# Side-chain changes in a minibinder for SigW

A tryptophan on one of the target's helices marked the edge of this site, offering its broad indole ring to two helices of the binder. The target was the ECF RNA polymerase sigma factor SigW from Bacillota, and the binder was a three-helix design of 83 residues. Every structure and effect here was computed rather than measured, with outcomes resting on how a model rated the predicted interface.

Target sequence: MSTINQETFAVLVKEYMPNMYRLACGILNNPADAEDAVGEAVLKAWENLGSLRRPESFKSWMMQITANESRKIYRKRRRTACVESVEEMVPAFFDDHHELWDAVMKLELWYREVIILYFYEQLSVKEVGQVLHIAEGTVKSRLSRGKKILKGMLDN

Starting binder: ERERERERREEREREWERRLERSIRERSGGEGEASADRLVRALKKTLREGREEFRRHYRLDSEINRRTLERIRDFDRERERER

Binder helices 1 and 2 lay against the target's N-terminal region, including that tryptophan, W46. The following loop passed target H98 and W101, and helix 3 covered target L100, F119 and Y120. Each variant was compared with the parent sequence, meaning the best design up to that point.

## R55W

Binder R55, on helix 2, formed a salt bridge with target E35. With tryptophan in its place, predicted affinity was about the same. The indole packed against target C25 and P31 and made a hydrogen bond to E35, so new nonpolar contact may have offset the lost charge pair. The change was not kept.

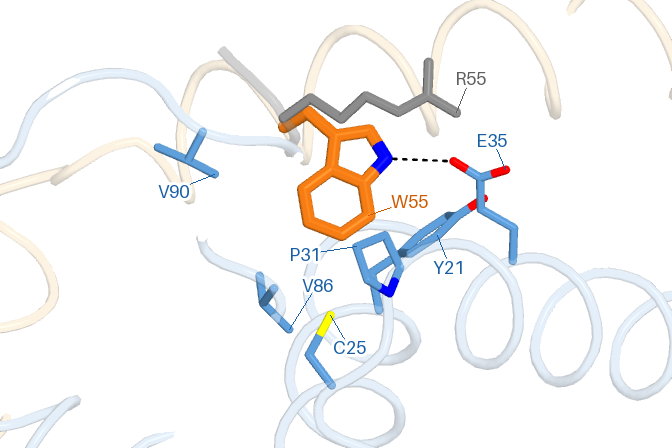
R55W is shown with the old side chain in gray, the new one in orange, and target residues including C25, P31 and E35 in blue. Here and below, any dashes link polar atoms that lie close in one sampled model; the text follows the consensus of the predictions, so the two can differ.

## D74F

On helix 3, binder D74 had no persistent contact with the target. The phenylalanine variant scored about level with the parent sequence and was set aside. F74 found no partner either, and a hydrophobic ring presumably had little to offer where it did not reach the target.

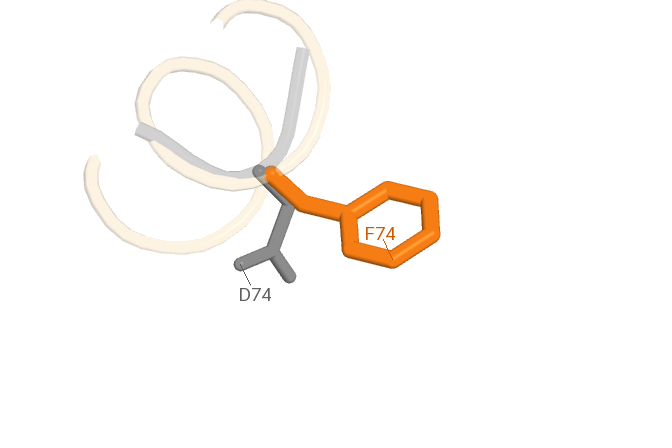
D74F is shown with no target residue near enough to draw.

## R9I and R59D

Binder R9, on helix 1, only grazed target E35, while R59 in the loop made a backbone hydrogen bond to target H98. Changing both gave a poorer predicted binder, which was dropped. Neither I9 nor D59 held a steady contact. Aspartate can make the same backbone bond in principle, so its loss suggested that the loop had shifted, perhaps because the new negative charge sat near target D96. The effect could not be assigned to either change alone.

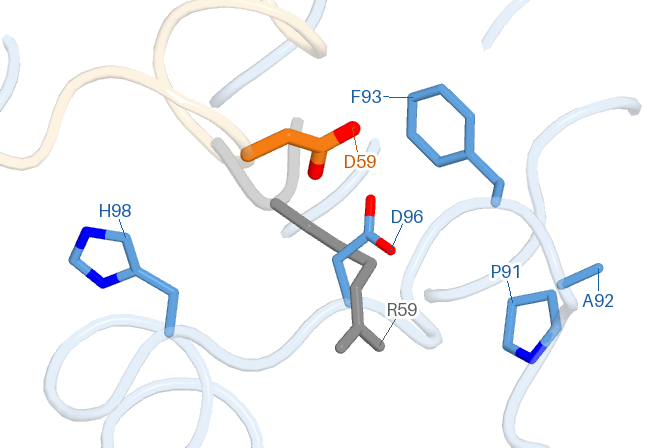
R59D is shown with target P91, A92, F93, D96 and H98.

## R55F and R79L

This variant replaced binder R55, the partner of target E35, along with R79, which had no regular contact from its place on helix 3. Predicted affinity hardly moved, and the parent sequence stayed. F55 lay against target P31 and M89, and L79 reached target K140. Elsewhere, binder Y58 lost its hold on target W101 and binder L20 gained contact with target W46, so gains and losses may have cancelled.

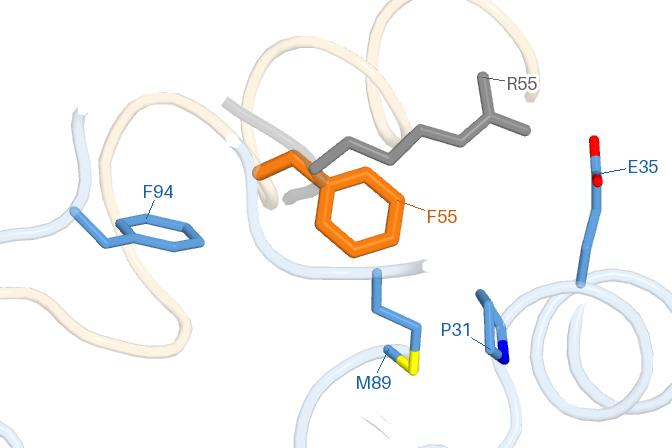
R55F is shown among target P31, E35, M89 and F94.

## Y58F

Binder Y58, in the loop, both packed against target W101 and hydrogen-bonded to it. Removing its hydroxyl made neither a better nor a poorer predicted binder, and tyrosine was retained. F58 kept the ring contact without the hydrogen bond, which suggested that the bond contributed little.

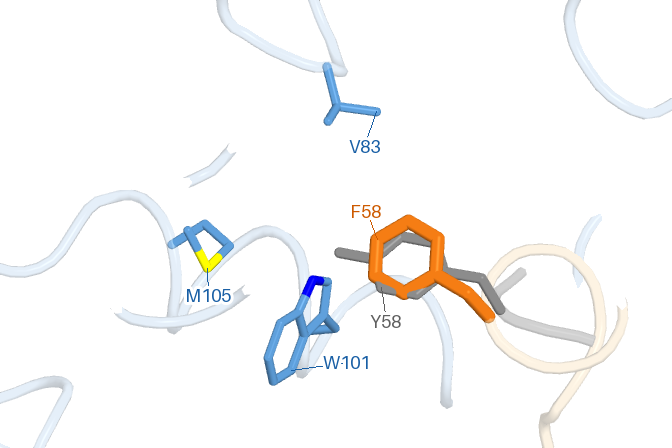
Y58F is shown beside target V83, W101 and M105.

## F54Y

The ring of binder F54, on helix 2, rested against target Y21, R22 and C25. The tyrosine variant scored much like the parent sequence and was not adopted. Y54 touched the same residues, so this patch apparently had room for a hydroxyl but no particular use for one.

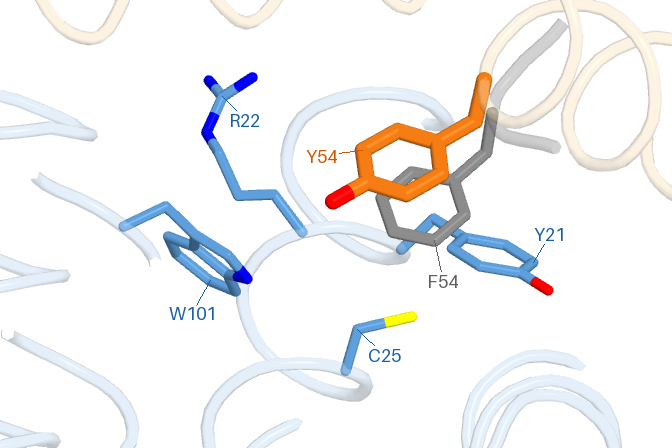
F54Y is shown against target Y21, R22, C25 and W101.

## R12N and F54Y

Here the same change at binder F54 was paired with one at R12, which formed a salt bridge from helix 1 to target D36. Predicted affinity was essentially unchanged, and neither change was carried forward. N12 made no lasting contact, and Y54 kept target Y21 and C25 but not R22. Binder R9 picked up a salt bridge with D36, so a neighbouring arginine may have covered for the missing one.

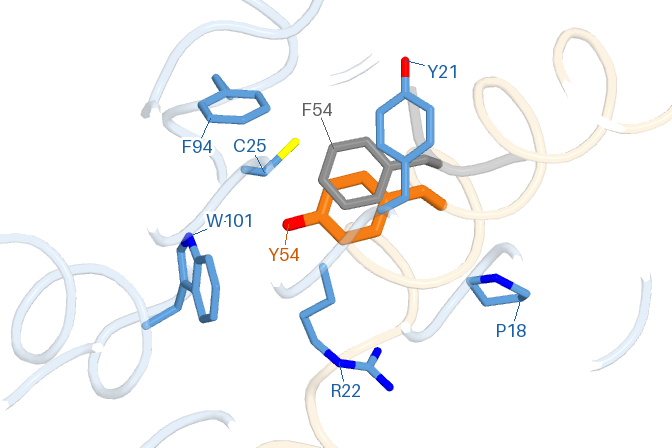
F54Y is shown with nearby target residues, including Y21, R22, C25 and F94.

## R55N and D76A

Both of these binder residues formed salt bridges, R55 with target E35 and D76, on helix 3, with target K147. The variant scored about even with the parent sequence, which remained in place. N55 only brushed target P31 and A76 had no steady partner, while binder L20 gained contact with target W46. The bridges were probably worth little, as is common where water competes for charged groups.

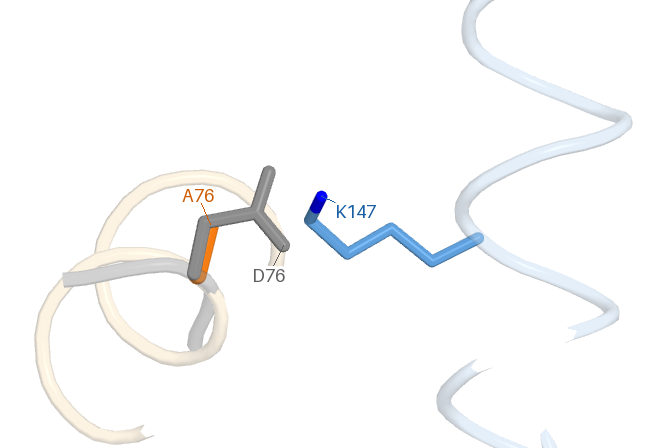
D76A is shown next to target K147.

## R66Y

Binder R66 sat on helix 3 without a consistent target contact. Tyrosine there gave a comparable predicted binder and was not kept. Y66 did not engage the target either. Binder L60 gained packing against target R22, W101 and Y120 while contacts elsewhere lapsed, but these shifts had no evident link to the new ring.

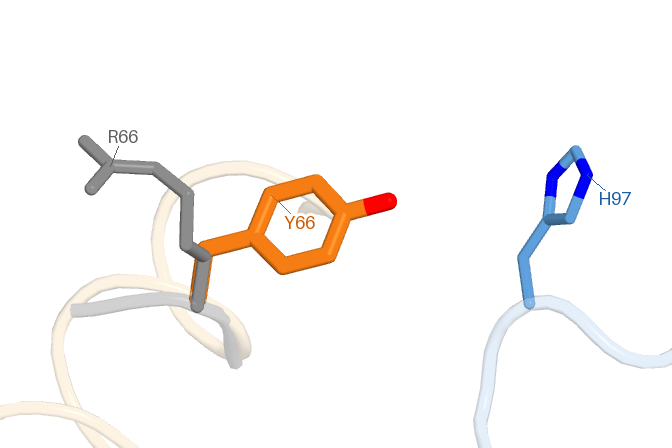
R66Y is shown near target H97.

## R27G and F75Y

Binder R27, on helix 1, lay against target W46, and F75, on helix 3, against target Y118 and F119. With both changed, predicted affinity stayed close to that of the parent sequence, which was retained. G27 scarcely reached W46, whereas Y75 kept its aromatic neighbours and added target K147. Binder I24 and L39 also covered W46, which may have made the arginine dispensable.

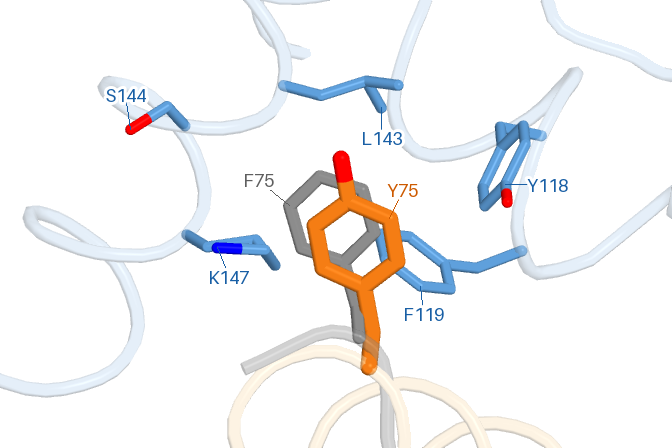
F75Y is shown with target Y118, F119, L143, S144 and K147.

## T46I and F75E

Binder T46, on helix 2, touched target V13 and K14, and F75 leaned on target Y118 and F119. The pair of changes scored neither clearly above nor below the parent sequence and was set aside. I46 extended its packing to target A10. E75 still touched F119, hydrogen-bonded to Y118 and formed a salt bridge with target K147, although binder R79 now brought a like charge close to that lysine. Both changes might have been neutral, or one might have masked the other.

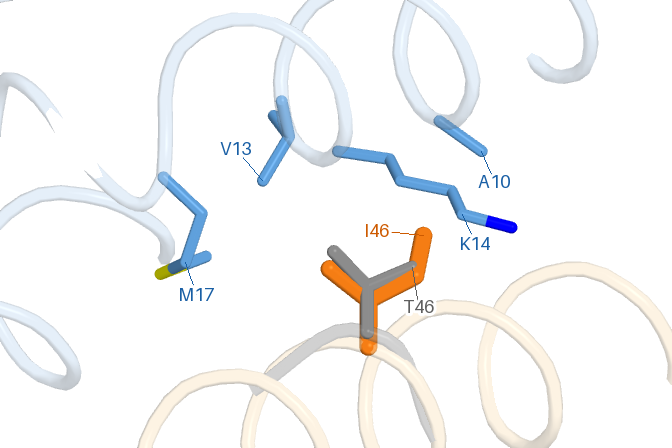
T46I is shown against target A10, V13, K14 and M17.

## I72K

From helix 3, binder I72 nestled among target L100, F119 and K147. Predicted affinity was lower with lysine, so isoleucine stayed. K72 held none of those contacts, and neighbouring binder R71 lost its hydrogen bond to the backbone of F119. The likely reason was that a charged amine suited neither the leucine and phenylalanine of this patch nor the positive charge of K147.

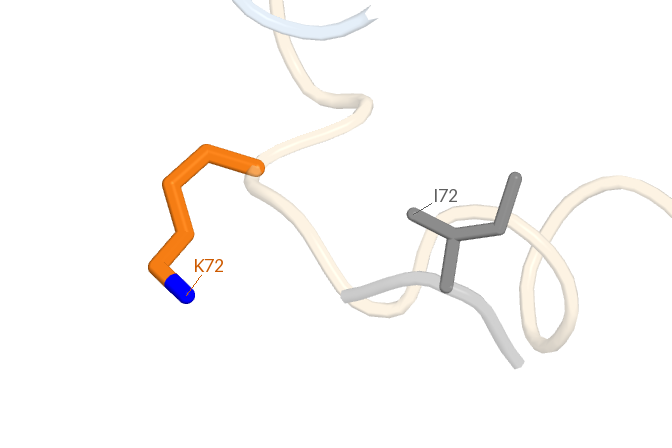
I72K is shown with the old binder laid onto the new pose and no target residue close enough to draw.

## W16H

Binder W16, on helix 1, packed against target G39 and V42 and hydrogen-bonded to the backbone of G39. The histidine variant was a better predicted binder and became the parent sequence. H16 lay against target D36 and G39. On helix 2, binder L47 exchanged target M17 and G39 for V42, and F54 gained target P31. A smaller, more polar ring may have fitted better between the acidic target residues D36 and E40 and let helix 2 settle differently, though the contacts alone did not establish the cause.

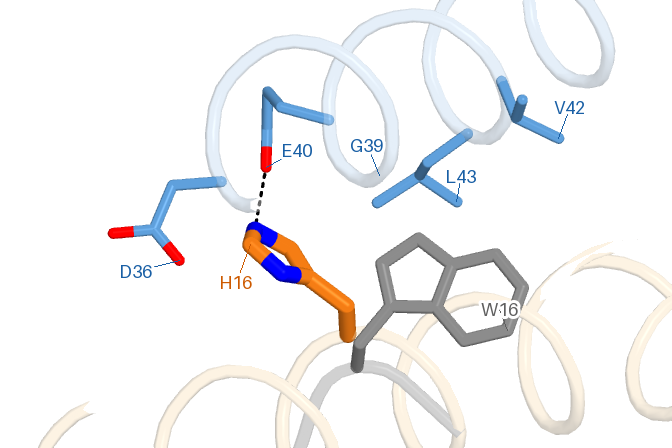
W16H is shown with target D36, G39, E40, V42 and L43.

## L43Y and R51I

In the parent sequence, now carrying H16, binder L43 sat against target F9, A10 and V13, and binder R51 against target E35. This variant scored far below it and was discarded. Y43 had no stable contact, while I51 touched target Y21. Binder L47 also lost target V42, and binder F54 lost target P31 and E35. Tyrosine was plausibly too bulky and polar for the leucine's niche and disturbed the seating of helix 2, but R51I could have shared in the damage.

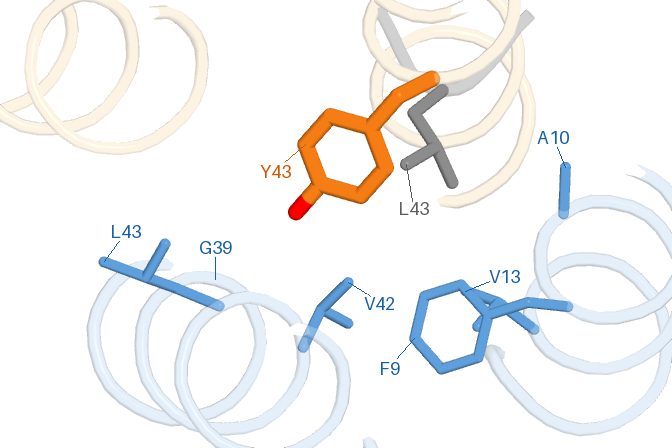
L43Y is shown with target F9, A10, V13, G39, V42 and the target's own L43.

## T46I and L60P

Binder T46 again started against target V13 and K14, while L60 in the loop made only glancing contact with target D96. Predicted affinity was higher with the two changes, and both joined H16 in the parent sequence. I46 added target A10. P60 packed against target R22, W101 and Y120 and made a backbone hydrogen bond to target H98, and adjacent binder R59 gained contacts with H98 and W101.

Proline restricts the backbone and may have held the loop in a shape that suited this surface. T46I had brought no net gain alongside F75E, but that was in a different background, and neither T46I nor L60P was tested alone.

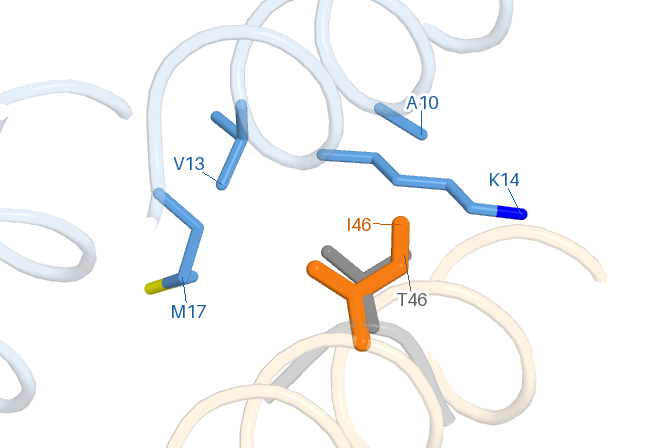
T46I is shown beside target A10, V13, K14 and M17.

## R19K and L47M

Binder R19, on helix 1, formed a salt bridge with target E40 and touched target L43, while binder L47 packed against target V42. The variant was about as good a predicted binder as the parent sequence and was not taken up. K19 kept the packing but lost the bridge, and M47 only skimmed target M17, G39 and V42. Binder R79 gained a hydrogen bond to target S144, but the contacts did not clearly explain why the losses cost so little.

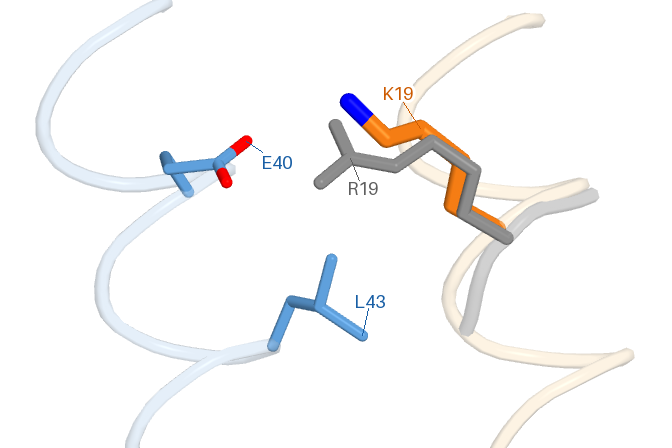
R19K is shown with target E40 and L43.

## The resulting design and what SigW wants from a binder

The best design carried W16H, T46I and L60P. It was a better predicted binder than the starting design, and its interface was modelled with confidence.

Final binder: ERERERERREEREREHERRLERSIRERSGGEGEASADRLVRALKKILREGREEFRRHYRPDSEINRRTLERIRDFDRERERER

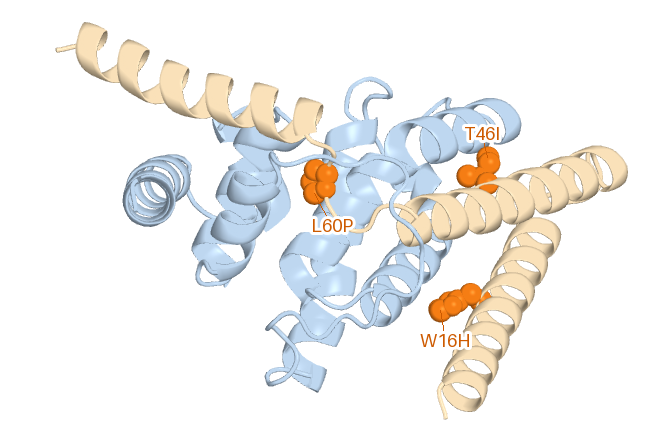
The whole final complex is shown with the target in pale blue, the binder in pale orange, and the side chains changed by W16H, T46I and L60P as orange spheres.

The predictions favored aliphatic side chains on the target's nonpolar patches: binder L43 against target F9, A10 and V13, and binder I72 against target L100 and F119. At binder position 16 they preferred histidine to tryptophan, and in the final model H16 hydrogen-bonded to target E40. They also favored isoleucine at 46 together with proline at 60, which set the loop against target R22, W101 and Y120. Beside it, binder R59 paired with target D102.

Either phenylalanine or tyrosine served at binder positions 54 and 58, and position 75 accepted tyrosine or glutamate in paired changes. The salt bridges from binder positions 12, 19, 55 and 76 each appeared replaceable, and aromatic rings at the non-contacting positions 66 and 74 added nothing. The predictions argued against lysine at 72, against R9I with R59D, and most strongly against L43Y with R51I.